# Reshaping a nanobody against a Chryseobacterium response regulator

The starting design is a nanobody modelled against a LytR/AlgR family response regulator transcription factor from Chryseobacterium, its CDR3 loop lying along a target strand.

Target: MNRKVFIQEIVYFESRGNDVKMVLASSESIISKSTITDVEALLSGKNFVRIHRSFIINAQFVTAFNSNEVLLGIHHIPVGRSYKNEFNAFVTRISKGSVN

Starting design: QVQLQESGGGLEQPGGSLRLSCATSGVSIRYLIMGWYRQAPGKQRELVATFGRSGRTNYADFVEGRFTISRDNAKNTVYLQMNGLRPEDTAVYYCHAELLNPLRDELLIYWGQGTQVTVSS

Structure prediction before any mutation:
Amino acid sequence: MNRKVFIQEIVYFESRGNDVKMVLASSESIISKSTITDVEALLSGKNFVRIHRSFIINAQFVTAFNSNEVLLGIHHIPVGRSYKNEFNAFVTRISKGSVN
Amino acid sequence: QVQLQESGGGLEQPGGSLRLSCATSGVSIRYLIMGWYRQAPGKQRELVATFGRSGRTNYADFVEGRFTISRDNAKNTVYLQMNGLRPEDTAVYYCHAELLNPLRDELLIYWGQGTQVTVSS
């Protein structure tokens, strides 16, 4: 069946090598044949953050975080060592809120 | 509306060749990830080949060297050249397209109706 997914419904993306799993707020998972790098580029400026080589998260769903992981409700997403800058930018944004 | 129309299926002998076509309307195929899947009776649908937006191709292991996916942007059509056909290639072949549209915040997935490929034993 053909499918439409609004990106606001996506909680996170998980790379599976040649494709990505999209986990929806409904708890459904859908496979996209995009690469995680393509997804990152296409979602630039859309409240999504790549925090791991294998994960892009929707900042809208974050419920908690520490230096090593982010919680999106029940989902635990690790912060990759090479993604600390993106993670720090995310933390700064949450701490300060919207600015001019 | 995006529509996918497969053609080129049929009956072949082992070792023979077929070329499948997927004519696409409603969007330029250069914006799509295009692919071919197949489903034999009683089996799950499985990936055969993909053609990415940048032209990168990927093939399932069972294809190795026998099939080639290609794209003709001018005809808005994707092809699957199938050589060295075997009885186990008998299946319905489906065209598949994926569009991630950042201007509309949408991911869209499309399927064709399928075209039958039969390779005699």
């Amino acid at each position: 069946m053909n499918r439409k997914v609004f990106i606001q419904e996506i909680v996170y993306f998980e790379s599976r090598g040649n494709d990505v799993k999209m986990v929806l707020a409904s708890s459904e998972s859908i496979i996209s044949k995009s690469t995680i790098t393509d997804v990152e580029a296409l979602l630039s400026g859309k409240n999504f953050v790549r925090i791991h080589r294998s994960f892009i998260i929707n900042a809208q769903f974050v419920t908690a975080f520490n230096s090593n992981e982010v919680l999106l409700g029940i989902h635990h997403i690790p912060v990759g060592r090479s993604y600390k800058n993106e993670f720090n930018a995310f933390v700064t944004r949450i701490s300060k809120g919207s600015v001019n | 509306q995006v529509q996918l129309q497969e053609s080129g299926g049929g009956l072949e002998q082992p070792g023979g060749s077929l070329r499948l076509s997927c004519a696409t309307s409603g969007v330029s195929i250069r914006y799509l990830i295009m692919g071919w899947y197949r489903q034999a009776p009683g089996k799950q649908r499985e990936l055969v080949a993909t053609f990415g937006r940048s032209g990168r191709t990927n093939y399932a292991d069972f294809v190795e060297g026998r099939f080639t996916i290609s794209r003709d942007n001018a005809k808005n059509t994707v092809y699957l050249q199938m050589n060295g056909l075997r009885p186990e290639d008998t299946a319905v072949y489906y065209c598949h397209a994926e569009l991630l549209n950042p201007l509309r915040d949408e991911l869209l997935i499309y399927w064709g109706q399928g075209t039958q490929v039969t390779v005699s034993s």

Numbering is sequential along each chain. In CDR3, Asp105, Leu107 and Ile109 form backbone hydrogen bonds with the target's Ile7, Val5 and Arg3, respectively, while Leu100 rests against a target helix. The nanobody's Ile33, Arg53 and Glu98 meet the polar target stretch from Ser32 to Ser34.

All structures and outcomes here are computed, not measured. Each variant is compared with the parent sequence, the best design so far.

## 1. T57I

What does T57I do in CDR2? It is predicted to be harmless, but brings no gain and is not kept. Neither side chain has steady contact with the target.

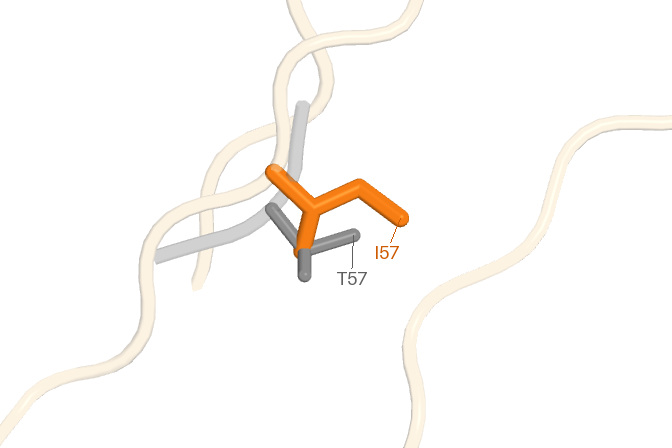
T57I has no target residue near enough to draw; close-ups show old side chains gray, new ones orange and target residues blue. Dashes in these pictures mark polar contacts in a single prediction; the discussion ignores those that don't recur across predictions.

## 2. I109M

How does I109M fare in CDR3? It is predicted to improve binding and joins the parent sequence. The backbone bond to target Arg3 holds, while packing shifts from Arg3 to target Ile30. The longer, unbranched methionine may reach this nonpolar strand residue more easily.

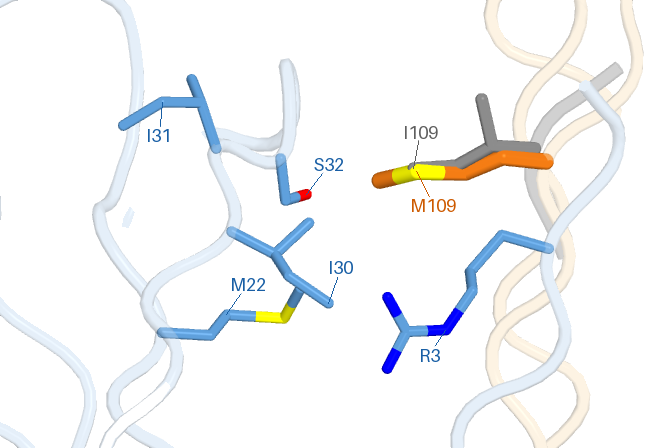
I109M beside target Arg3, Met22 and Ile30.

## 3. I33T, D105W, L107W, Y110Q

What if I33T in CDR1 accompanies D105W, L107W and Y110Q in CDR3? The set is predicted to be very harmful and is dropped. Thr33 lacks isoleucine's contact with target Ser34, and Trp105 gives up aspartate's bonds to target Gln8 and Lys46. Trp107 adds packing against target Ser32, and Gln110 a hydrogen bond to target Asn2. No single mutation can be blamed.

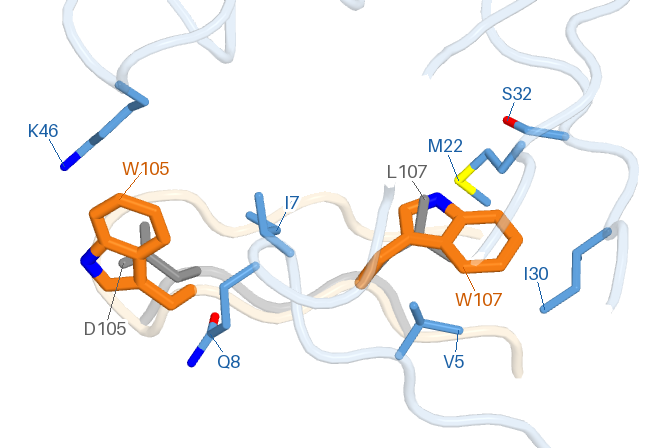
L107W and D105W among target Ile7, Met22, Ser32 and Lys46.

## 4. L100M

Does L100M in CDR3 make a difference? Predicted binding is about the same, so leucine stays. Both nonpolar side chains lean on Leu42 of the target helix, and methionine finds no new partner.

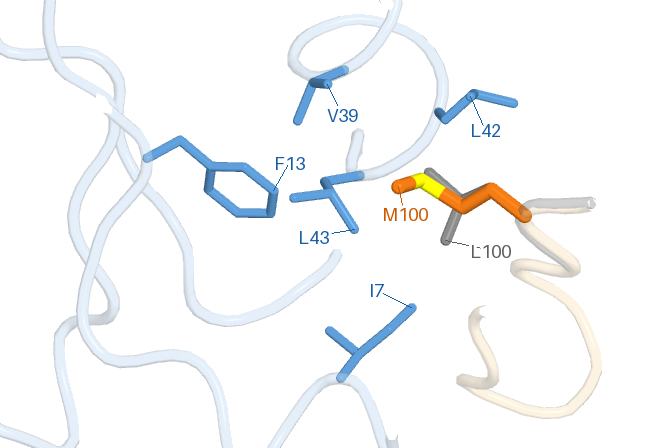
L100M near target Ile7, Leu42 and Leu43.

## 5. T50W

What follows from T50W in CDR2? It is predicted to impair binding and is set aside. Tryptophan presses against target Lys33, which threonine only grazes, but Arg53 loses its salt bridge to target Asp38 and Glu98 its hydrogen bond to target Ser34. The bulk may disturb these polar pairings.

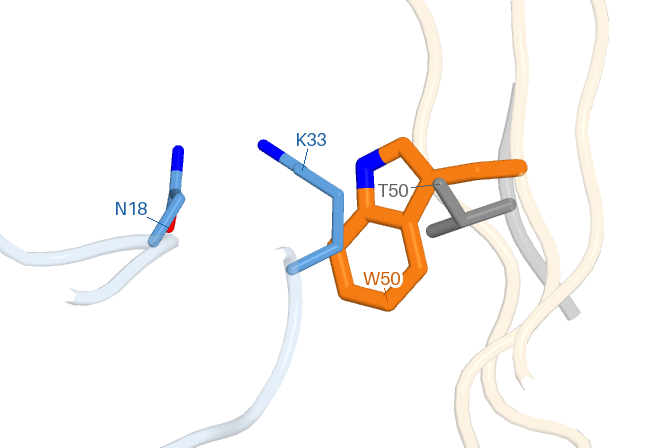
T50W beside target Asn18 and Lys33.

## 6. M109T

And M109T in CDR3? This is predicted to impair binding severely, so methionine remains. The variant cannot be placed reliably on the target. Threonine is probably too short and polar to replace methionine against target Ile30.

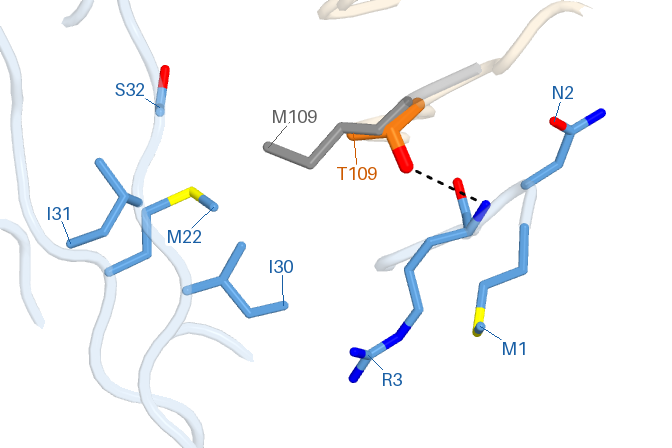
M109T with target Arg3, Met22 and Ile30.

## 7. E106Y

What comes of E106Y in CDR3? It is predicted to be harmful, and glutamate stays. Tyrosine still lies against target Lys4 and Phe6, but cannot form glutamate's salt bridge with Lys4. Charge seems to suit this spot better than an aromatic ring.

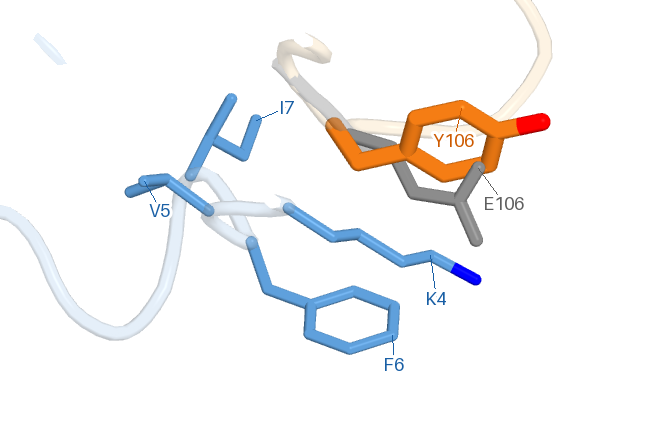
E106Y alongside target Lys4 and Phe6.

## 8. L108I

Does L108I, which moves a side-chain branch in CDR3, matter? It is predicted to be harmless and leaves the parent sequence unchanged. Either isomer rests against target Lys4, apparently equally well.

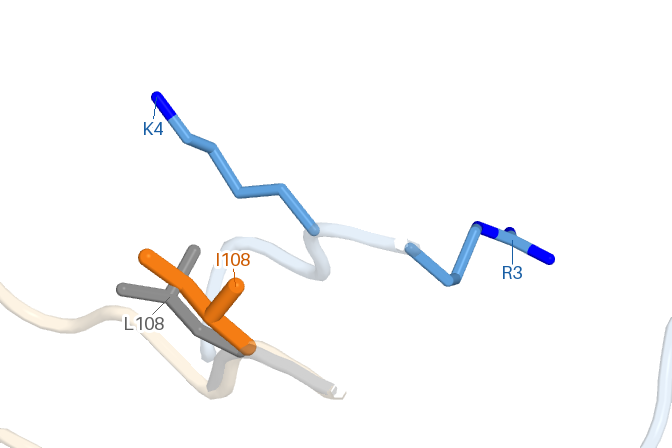
L108I next to target Arg3 and Lys4.

## 9. I33Y, R53Y, L108W, M109N

How do I33Y, R53Y, L108W and M109N, spanning all three CDRs, fare together? They are predicted to impair binding greatly and are discarded. The original residues touch target Lys33, Ser34, Asp38, Lys4 and Ile30, but the variant yields no dependable complex, so the cause cannot be traced.

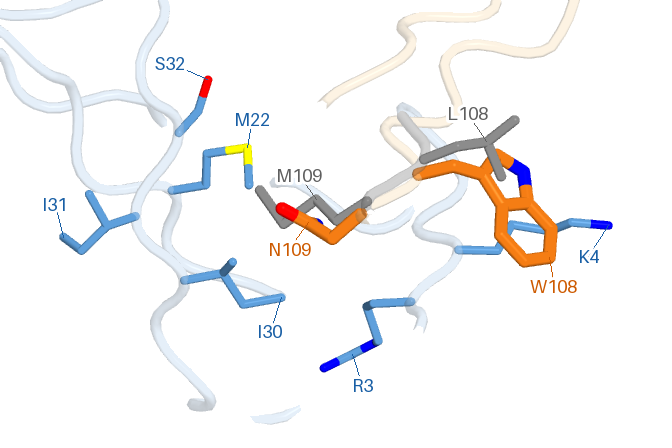
M109N and L108W, overlaid on the parent's pose, near target Arg3, Lys4 and Ile30.

## 10. E98T

What happens with E98T, early in CDR3? It is predicted to be very harmful, so glutamate is retained. Glu98 hydrogen-bonds to target Ser32, Ser34 and the Lys33 backbone, whereas threonine merely brushes Ser34 and Leu42. The nanobody's Ile33 also changes partners, suggesting that the binder slips without glutamate's reach and carboxylate.

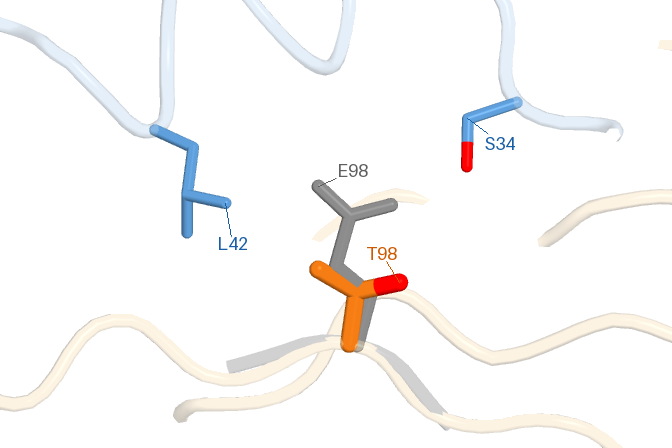
E98T near target Ser34 and Leu42, with the parent overlaid on the variant's pose.

## 11. E98Y, L100F, D105G, Y110R

What about E98Y, L100F, D105G and Y110R, all in CDR3? The combination is predicted to be highly harmful and goes no further. No trustworthy arrangement emerges. Losing Glu98's hydrogen bonds is a plausible cause, though the mutations are not separated here.

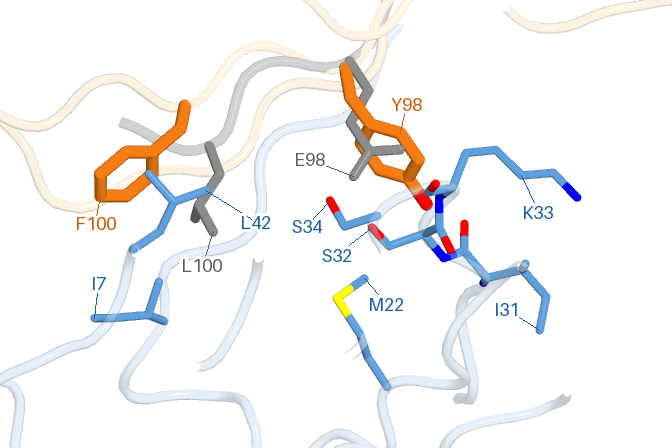
E98Y and L100F, overlaid on the parent's pose, near target Ser32, Ser34 and Leu42.

## 12. L100F

What does L100F do alone? It is predicted to be helpful and enters the parent sequence. Leucine touches only target Leu42, while phenylalanine also reaches Ile7 and Leu43, probably filling this hydrophobic patch better than leucine or methionine. Meanwhile, the salt bridge to target Asp38 passes from the nanobody's Arg53 to Arg56. A harmful combination can thus conceal a useful mutation.

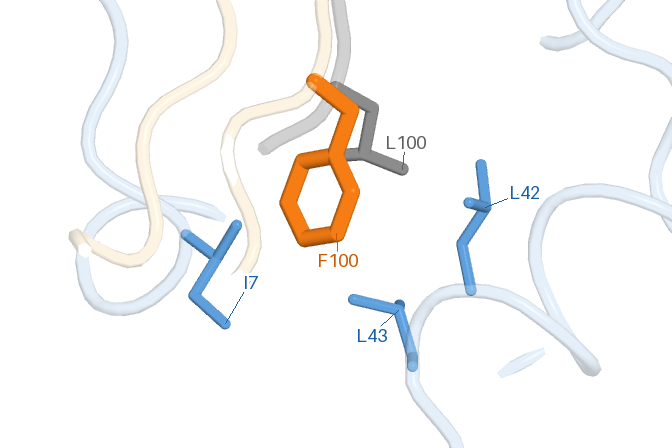
L100F among target Ile7, Leu42 and Leu43.

## 13. R53F

How does CDR2 respond to R53F? The mutation is predicted to impair binding sharply and is rejected. Arg53 hydrogen-bonds to target Ser34, which a phenylalanine side chain cannot do. That loss may matter, but the variant's placement is too uncertain to tell.

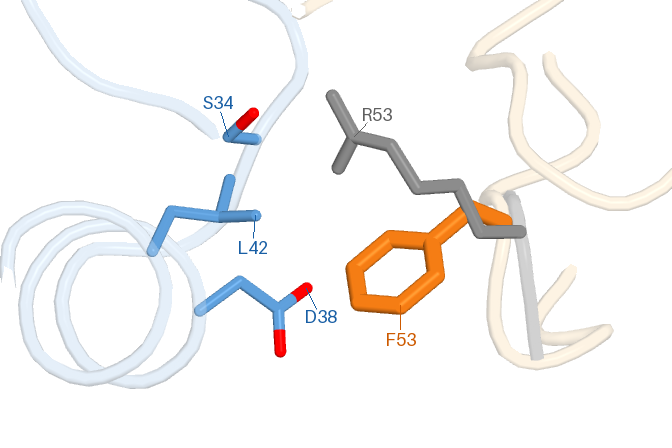
R53F, overlaid on the parent's pose, near target Ser34, Asp38 and Leu42.

## 14. M109E

What if M109E adds a charge to CDR3? This is predicted to be very harmful, and methionine stays. The backbone bond to target Arg3 survives, but packing against target Ile30 disappears. A carboxylate likely sits poorly beside that nonpolar side chain.

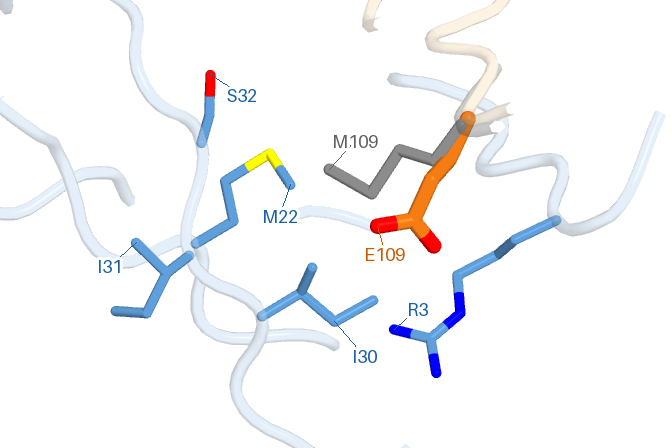
M109E beside target Arg3, Met22 and Ile30.

## 15. L107Y

Where does L107Y in CDR3 lead? It is predicted to leave binding much as it is, and is not adopted here. Tyrosine keeps leucine's contacts with target Val5 and Met22 and adds Ile7, Ile10 and Phe13. However, the nanobody's Arg56 and Glu106 lose their salt bridges, perhaps cancelling the gain.

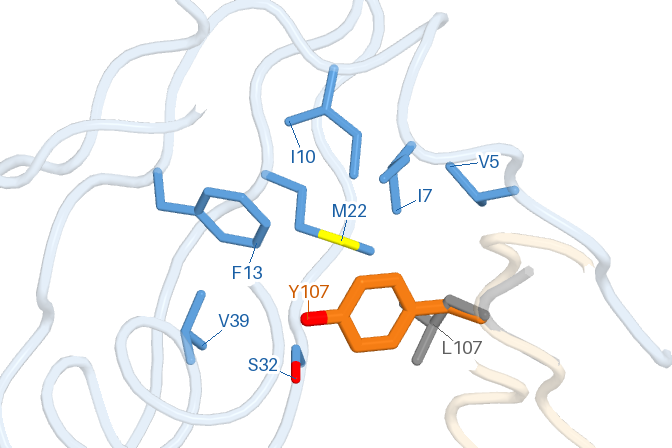
L107Y among target Ile7, Ile10, Phe13 and Met22.

## 16. I33W, N58S, L107T, M109Y

What results from I33W, N58S, L107T and M109Y across the three CDRs? Together they are predicted to impair binding severely, and none is kept. The replaced residues contact target Lys33, Ser34, Asn18, Met22 and Ile30. Without a credible model of the new complex, the damage cannot be assigned.

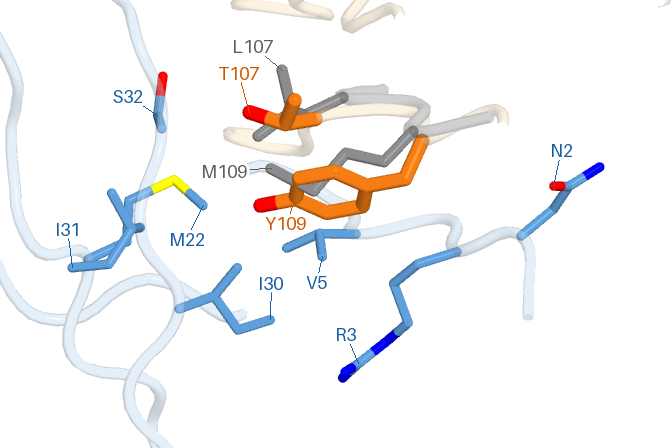
M109Y and L107T, overlaid on the parent's pose, near target Val5, Met22 and Ile30.

## 17. Y31R, P102L, D105M, L107Y

And Y31R in CDR1 with P102L, D105M and L107Y in CDR3? This variant is predicted to improve binding and becomes the parent sequence. Position 31 has no steady target contact before or after. Leu102 trades proline's backbone bond to target Lys46 for packing against target Leu42. Met105 loses aspartate's salt bridge but still rests on target Ile7 and Lys46, and Tyr107 adds packing against target Val5 and Ser32. A better nonpolar fit may explain the gain, but credit belongs to the set.

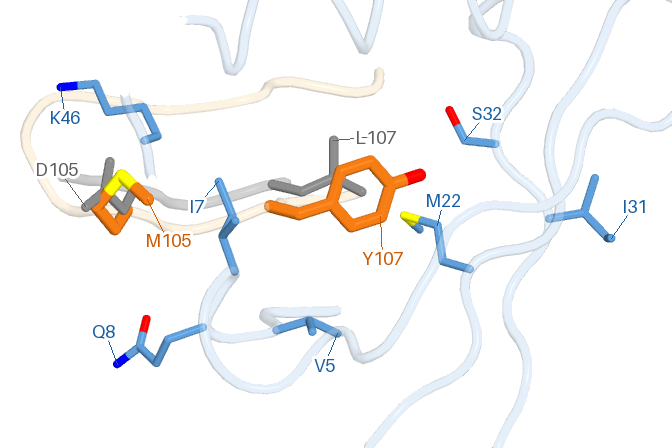
L107Y and D105M with target Val5, Ile7, Met22, Ser32 and Lys46.

## 18. Y107W

What does Y107W do in CDR3? It is predicted to be harmful, so tyrosine stays. Tryptophan reaches target Ile7, Ile10, Phe13, Val39 and Leu43, yet the nanobody's Phe100 loses target Phe13 and its Leu102 loses target Leu42. The larger ring may crowd its neighbours, although the contacts alone do not settle this.

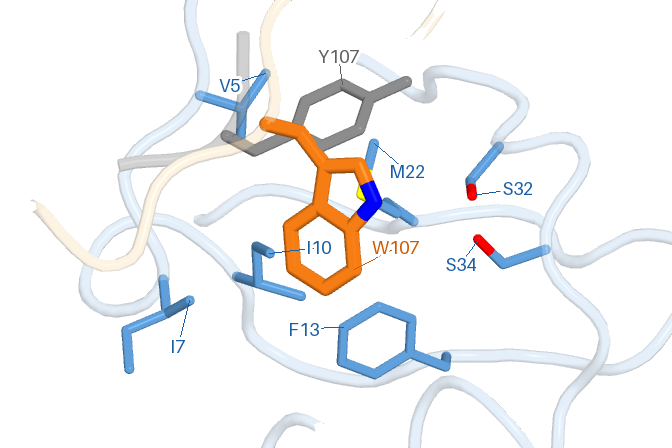
Y107W among target Ile7, Phe13, Met22 and Ser32.

## What this target wants

The best design is variant 17, which carries Y31R, L100F, P102L, D105M, L107Y and I109M. It is predicted to bind far better than the start, with a confidently modelled interface.

Final design: QVQLQESGGGLEQPGGSLRLSCATSGVSIRRLIMGWYRQAPGKQRELVATFGRSGRTNYADFVEGRFTISRDNAKNTVYLQMNGLRPEDTAVYYCHAELFNLLRMEYLMYWGQGTQVTVSS

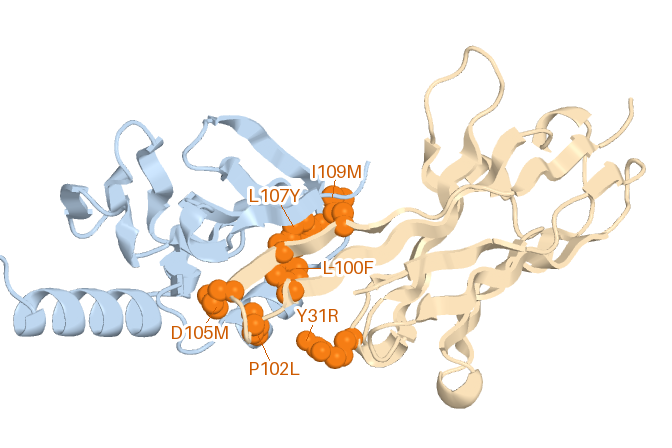
The final complex, with the target pale blue, the binder pale orange and side chains that differ from the start as orange spheres.

The predictions favor a CDR3 that pairs with the target's backbone through binder positions 105, 107 and 109 while covering the nonpolar surface nearby. Phenylalanine at 100 and methionine at 109 each help on their own. Position 107 accepts leucine or tyrosine, and 108 leucine or isoleucine. The binder's Arg31, Leu102 and Met105 are supported only as a group with Tyr107.

Around that core, the predictions favor keeping polar partners: Glu98 for the target's Ser32 to Ser34 stretch, Arg53 near target Ser34, and Glu106 beside target Lys4. They argue against threonine or glutamate at binder position 109, tryptophan at 50 or 107, shortening Glu98, and replacing Arg53 or Glu106 with an aromatic ring.